The target is a DUF3515 domain-containing protein from Nocardioidaceae.

Target sequence: MEAPPRRSDDALPAAERRACERLVADLPDAVGDQPREEVTGDELAAAWGDPPVVLRCGVGSPADFTPLSTCQEINGVLWFVPEGQITDQSADVVATSMGSLPRVEVAVPAALRPPQGILTDLSDALGAQGRTPDPDAPCG

Starting minibinder: QSELDRLKEQLKKIEKKLDGNKIPFSKIYKAIEEYKDFAKRNKIRMSPIQALGEVVQPELGLSKEDFQIILKKLKKL

Modelled complex:
Amino acid sequence: MEAPPRRSDDALPAAERRACERLVADLPDAVGDQPREEVTGDELAAAWGDPPVVLRCGVGSPADFTPLSTCQEINGVLWFVPEGQITDQSADVVATSMGSLPRVEVAVPAALRPPQGILTDLSDALGAQGRTPDPDAPCG
Amino acid sequence: QSELDRLKEQLKKIEKKLDGNKIPFSKIYKAIEEYKDFAKRNKIRMSPIQALGEVVQPELGLSKEDFQIILKKLKKL
């Protein structure tokens, strides 16, 4: 199961919701040369391009994440991607920021691989925000 | 730096073992070298398997079958 659970606004702590609102408001107008697009139905989401890169802030831990999972680090942000997506060049990439809160999910369409440029731009944006360490979700 | 260097050394061992192969290893090595500056600038850390997945992209012209051959060999190292 690749998609993280959809967060409920009622379940998201108020401090995390406010941090997500600040993050989404400050996200760049372009990511990996893809222009930002309007998103409806989710105030804590952002999208770029067509097919879109989709960011969702305030998500739960990915179903595939375990204490033994490895992450790749980009500019101090730890990104978890299920190995099956790394090793299958036709798969979409769903990267989840780990080790800090709020947790951010980024879905990169297979057509926009490699994801590293996109994740770099987003790591810079996440690093510009004050992030709270999450001691309960370390990256192995 | 060190993860990309390690990947390149492991791939050279695999290349020597794949006698008569048509896999364009030289293109992979070039992609690794070109990625080094980007990885250093952005403080990127990753495992060799993650690095392989990042540098081997469709524009490299490597078939899915050849990629899986390399990946399988790499996992055995």

All structures and binding changes here are computer predictions, not laboratory measurements.

## Candidate 1: N42T

Q: The binder's Asn42, in helix 2, makes a backbone hydrogen bond with target Asn75 and rests against target Thr120. Would you expect N42T to help it engage the target?

A: No, it is predicted to hinder engagement, so the starting design remains the running best. The mutant cannot be placed reliably on the target, leaving the cause unclear.

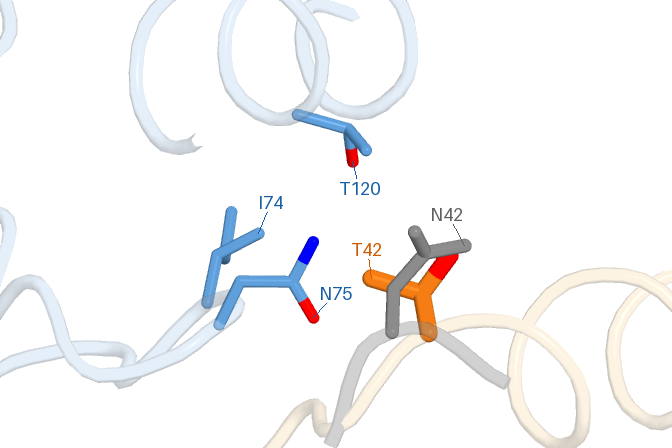
N42T near target Ile74, Asn75 and Thr120, with the old side chain gray, the new one orange and target residues blue. These views use one predicted model apiece and draw its polar contacts as dashes; the text counts only contacts that most of the models share.

## Candidate 2: M46Q

Q: Met46, in a binder loop, only grazes target Gln72. What is the expected binding outcome of M46Q?

A: Predicted binding improves greatly, making this the running best. Gln46 hydrogen-bonds to target Gln72, and binder Asn42 gains a hydrogen bond to target Asn75. An amide probably suits this polar surface better than methionine.

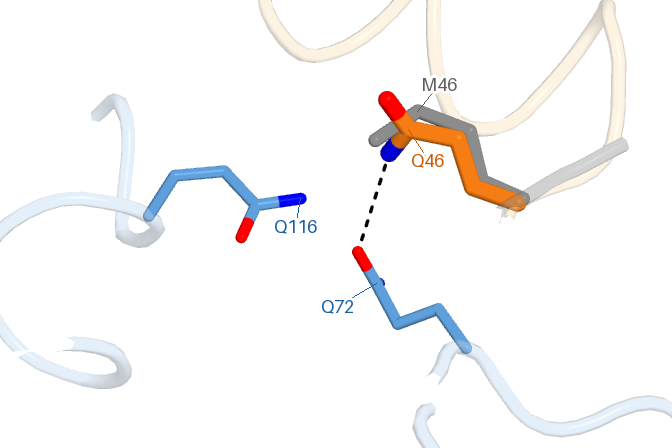
M46Q with target Gln72 and Gln116.

## Candidate 3: K43E, Q46G, K75H

Q: In the binder's loop, Lys43 skims target residues 73–75 and Gln46 bonds to target Gln72. In helix 4, binder Lys75 forms a salt bridge with target Glu83. If we introduce K43E, Q46G and K75H, should the binder improve?

A: No, expect a steep decline. Glu43 makes a backbone bond with target Asn75, but Gly46 and His75 hardly reach their partners. Losing the hydrogen bond and salt bridge plausibly hurts, though the mutations' effects cannot be separated.

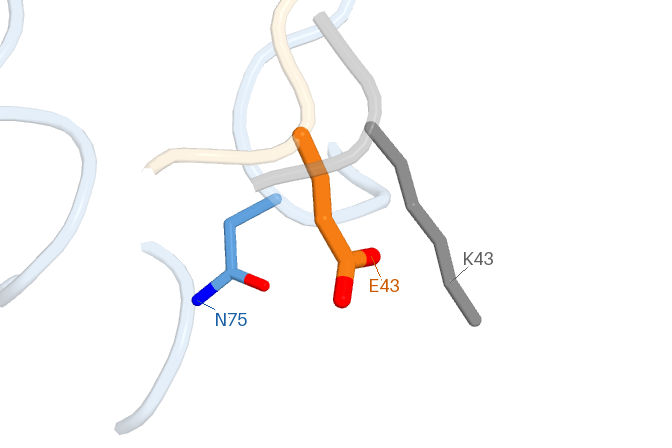
K43E beside target Asn75.

## Candidate 4: R45A

Q: The binder's loop residue Arg45 lies against target Glu73, and their backbones hydrogen-bond. Would you expect R45A to help?

A: No, modelled engagement weakens. Ala45 keeps the backbone bond but loses the packing, while binder Glu54 gains a hydrogen bond to target Gln116. Alanine may be too small here, though the contacts do not settle it.

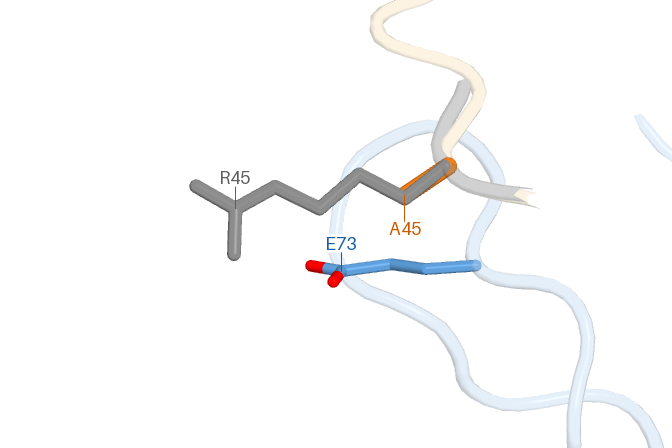
R45A beside target Glu73.

## Candidate 5: E54L

Q: Glu54, in binder helix 3, touches the target's Pro114 and Gln116 and hydrogen-bonds to the latter's backbone. What is the expected outcome of E54L?

A: Binding is predicted to improve, and this becomes the running best. Leu54 settles against the target's Ile86 and Pro115, while binder Gln50, Val55 and Gln57 pick up new contacts. Leucine's shape seems to fit this nonpolar patch, where a charge would be costly to bury.

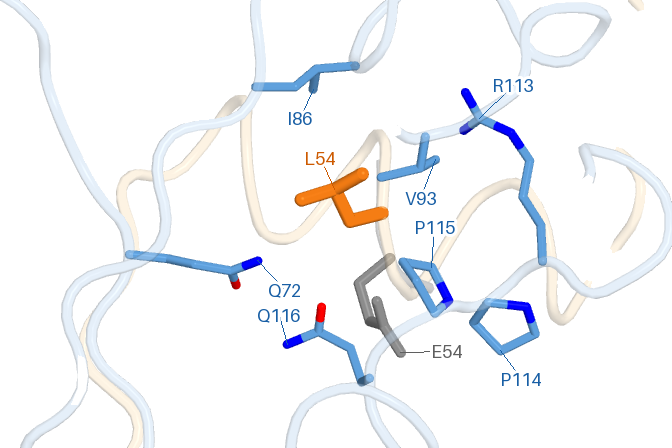
E54L among target residues including Ile86, Pro114, Pro115 and Gln116.

## Candidate 6: Y35T, F38A, Q50T

Q: In binder helix 2, Tyr35 hydrogen-bonds to target Gln116 and Phe38 covers target Gln116 and Thr120. In helix 3, Gln50 bonds to target Thr70's backbone and touches target Gln72. Should Y35T, F38A and Q50T improve the binder?

A: No, expect a large decline. Thr50 still meets target Gln72, but Thr35 and Ala38 make no lasting contact, and binder Lys75 loses its salt bridge. Removing both aromatic rings probably contributes, although no mutation is isolated.

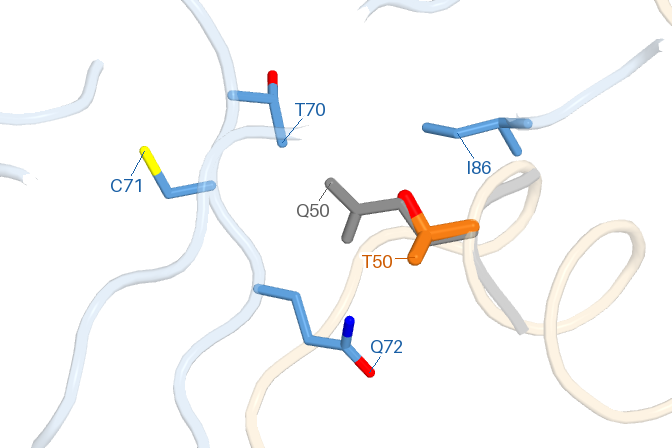
Q50T with target Thr70, Cys71, Gln72 and Ile86.

## Candidate 7: L71E

Q: Leu71, in binder helix 4, leans on target Thr87. Would you expect L71E to help engagement?

A: No, predicted engagement seems unaffected, and the mutation is not kept. Glu71 sits near the like charge of target Glu83, and binder Gln50 loses its bond to target Thr70. The contacts do not explain this tolerance.

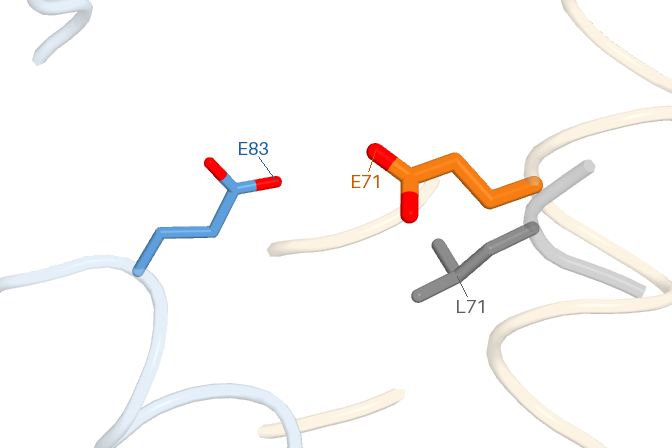
L71E near target Glu83, with the old binder overlaid on the new pose.

## Candidate 8: V55N, Q57A, Q68K

Q: In binder helix 3, Val55 contacts target Gln116 and Gln57 contacts target Gln89. In helix 4, Gln68 brushes target Thr87. What is the expected outcome of V55N, Q57A and Q68K?

A: Computed binding improves, so all three enter the running best. Asn55 stays against target Gln116, Ala57 grazes target Gln89, and Lys68 has no stable partner. Binder Gly53 gains a backbone hydrogen bond to target Arg113, and binder Pro58 now meets target Gln89. Helix 3 may sit more snugly, but no single mutation can be credited.

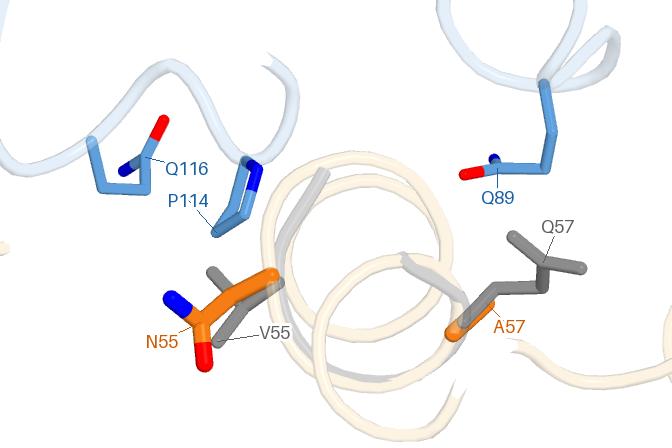
V55N and Q57A with target Gln89, Pro114 and Gln116.

## Candidate 9: F38L

Q: Phe38, in binder helix 2, spans the target's Gln116 and Thr120. If we introduce F38L, should the binder improve?

A: No, expect a decline. Leu38 holds no consistent contact with the target, suggesting that a hydrophobic side chain here also needs the ring's reach and broad face.

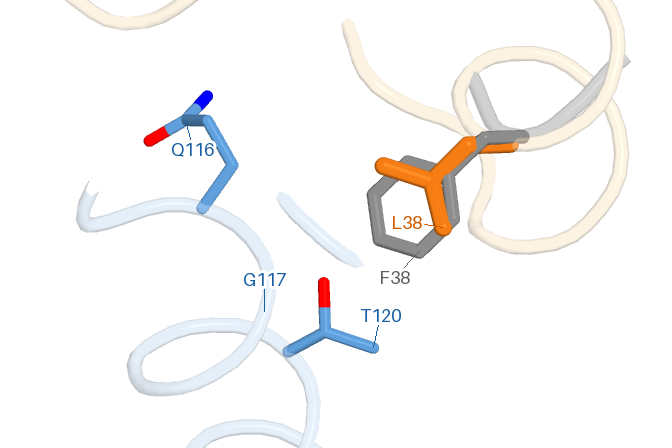
F38L with target Gln116, Gly117 and Thr120.

## Candidate 10: N55A

Q: Asn55, in binder helix 3, rests on target Gln116. Would you expect N55A to help?

A: No, modelled engagement stays about level, and Asn55 is retained. Ala55 only skims the target, binder Glu59 gains contact with target Pro114, and binder Phe67 leaves target Gln89. The amide appears dispensable.

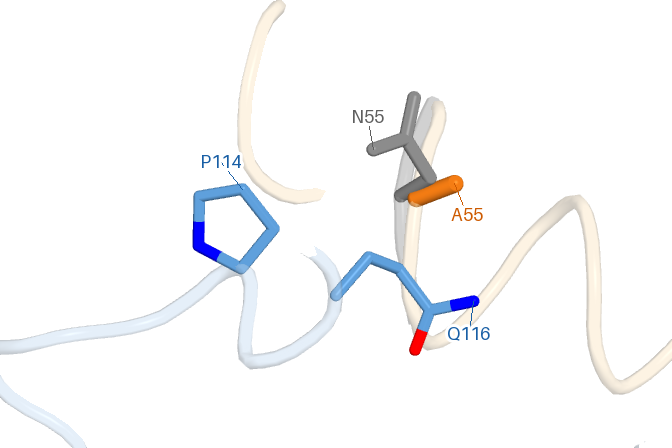
N55A with target Pro114 and Gln116.

## Candidate 11: K43H

Q: The binder's loop residue Lys43 lightly touches the target's Glu73, Ile74 and Asn75. What is the expected outcome of K43H?

A: Predicted binding is essentially unchanged, so Lys43 stays. His43 makes the same faint contacts, suggesting that neither side chain contributes much.

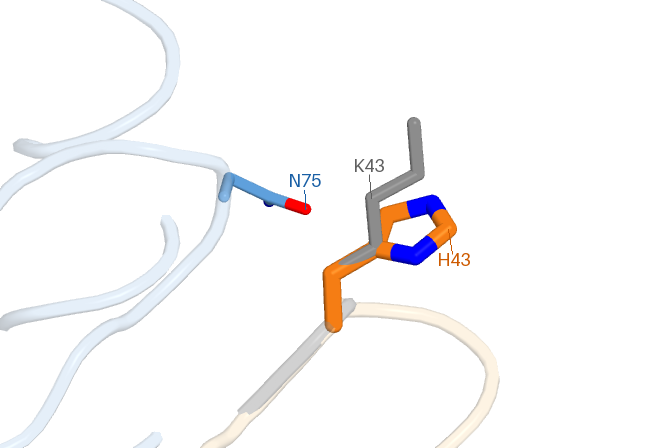
K43H beside target Asn75.

## Candidate 12: P58A

Q: Pro58, in binder helix 3, nestles against the target's Gln89, Arg113 and Pro114. Should we expect P58A to improve the binder?

A: No, a decline is expected. Ala58 still touches target Arg113 and Pro114 but trades packing against target Gln89 for a backbone hydrogen bond. Proline's ring may supply a fit and rigidity that this bond cannot replace.

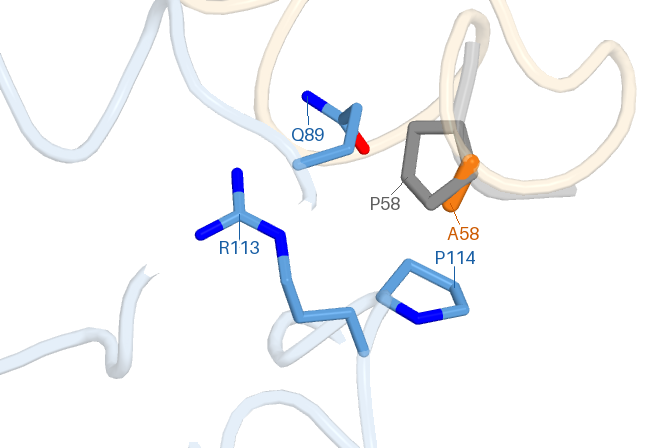
P58A with target Gln89, Arg113 and Pro114.

## Candidate 13: L54Y, P58Q, F67W

Q: In binder helix 3, Leu54 contacts target Ile86, Val93 and Pro115, and Pro58 contacts target Gln89, Arg113 and Pro114. In helix 4, Phe67 covers target Thr87 and Gln89. Would you expect L54Y, P58Q and F67W to help?

A: No, predicted engagement falls sharply. Tyr54 spreads to target Gln72, Val81 and Gln116 but leaves Val93. Gln58 and Trp67 both lose target Gln89, although Trp67 bonds to target Thr87's backbone. Together, the bulkier residues may shift the binder, whose Asn42 also loses a bond to target Asn75.

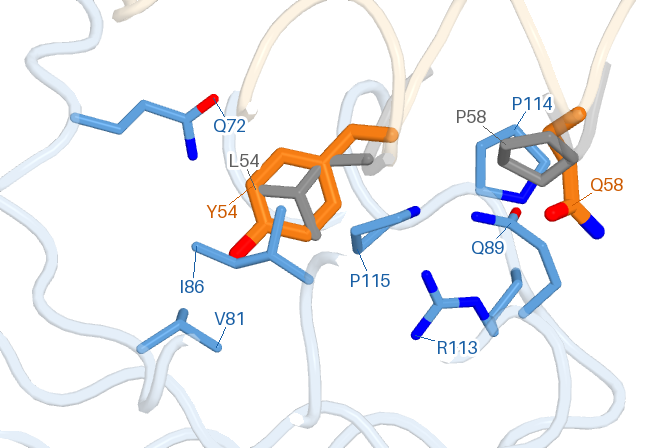
L54Y and P58Q among target residues including Val81, Ile86, Gln89 and Pro114.

## Candidate 14: R45Q

Q: Binder Arg45, in the loop, meets target Glu73 through both packing and a backbone bond. What is the expected outcome of R45Q?

A: Computed binding is about the same, and Arg45 stays. Like alanine, Gln45 keeps only the backbone bond, so lost packing alone cannot explain alanine's decline. A longer polar side chain may simply suit this loop.

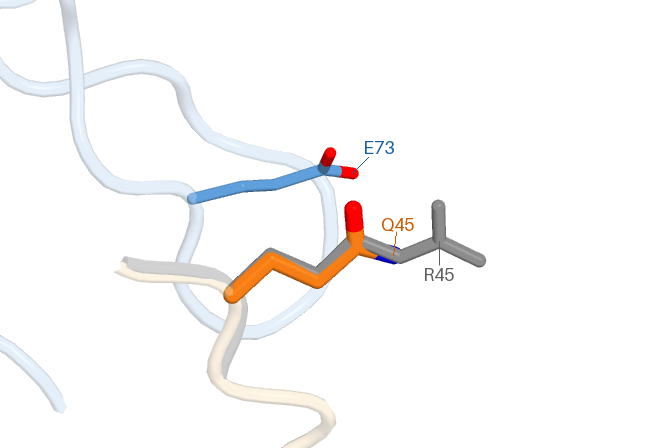
R45Q beside target Glu73.

## Candidate 15: L54Q, P58T, F67H

Q: In binder helix 3, Leu54 occupies the patch around target Ile86, and Pro58 adjoins target Gln89, Arg113 and Pro114. In helix 4, Phe67 touches target Thr87 and Gln89. Should L54Q, P58T and F67H improve the binder?

A: No, expect a major decline. Gln54 hydrogen-bonds to target Gln72 and Gln116, while His67 and the Thr58 backbone bond to target Gln89. Binder Tyr35 and Asn42 lose hydrogen bonds, however. The new bonds probably fail to repay those losses and the burial of polar groups, though each mutation's share is unknown.

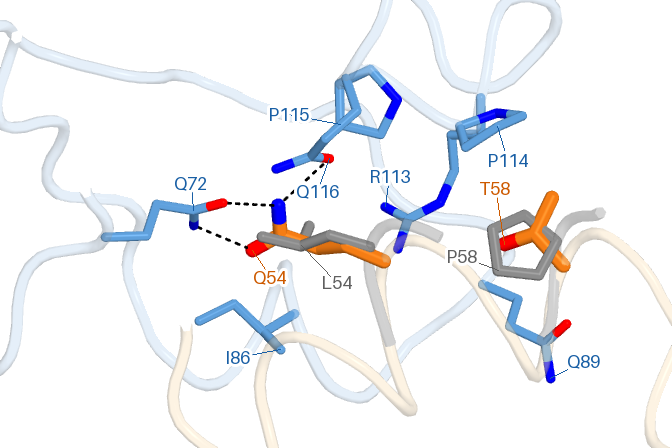
L54Q and P58T among target residues including Gln72, Ile86, Gln89 and Gln116.

## Candidate 16: L54I

Q: Leu54, in binder helix 3, fits against the target's Ile86, Val93 and Pro115. Would you expect L54I to help engagement?

A: No, it is predicted to hinder engagement severely. Ile54 exchanges target Val93 for target Gln116. Binder Phe38 loses target Thr120, and binder Asn42 and Gly53 lose hydrogen bonds. Branching closer to the backbone may unseat the interface, which suggests that hydrophobicity alone is not enough.

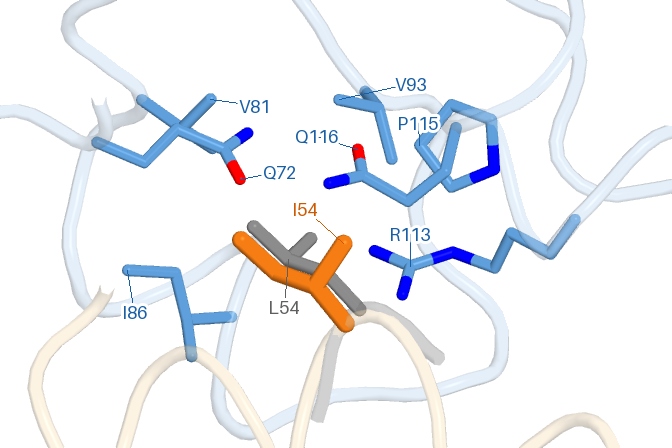
L54I among target residues including Ile86, Val93, Pro115 and Gln116.

## The final design

The overall best is candidate 8, carrying M46Q, E54L, V55N, Q57A and Q68K. It is predicted to bind far better than the start, with a confidently modelled interface.

Final sequence: QSELDRLKEQLKKIEKKLDGNKIPFSKIYKAIEEYKDFAKRNKIRQSPIQALGLNVAPELGLSKEDFKIILKKLKKL

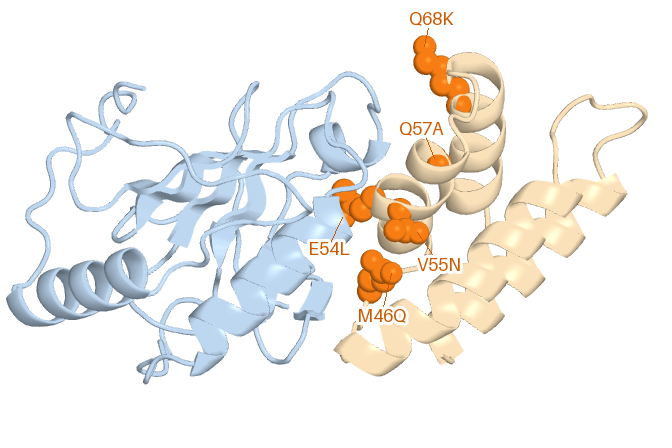
The final complex, with the target pale blue, the binder pale orange and side chains that differ from the start as orange spheres.

## What this target wants

The predictions favor glutamine at binder position 46, hydrogen-bonding to target Gln72, and specifically leucine at 54, against the target's Ile86, Val93 and Pro115. They also favor phenylalanine at binder position 38 over target Gln116 and Thr120, and proline at 58 beside target Gln89, Arg113 and Pro114.

Binder positions 42 and 45 pair their backbones with target Asn75 and Glu73, respectively. Asparagine is preferred to threonine at 42, and arginine or glutamine to alanine at 45. The binder's Tyr35, Phe67 and Lys75 look worth keeping, though they change only in combinations. Its positions 43, 55 and 71 tolerate the single mutations tried.

The predictions argue against shrinking binder Phe38, replacing its Pro58, or altering the branching of its Leu54. Combinations that add bulk or polarity at binder positions 54, 58 and 67 are also disfavored, even when they create new hydrogen bonds.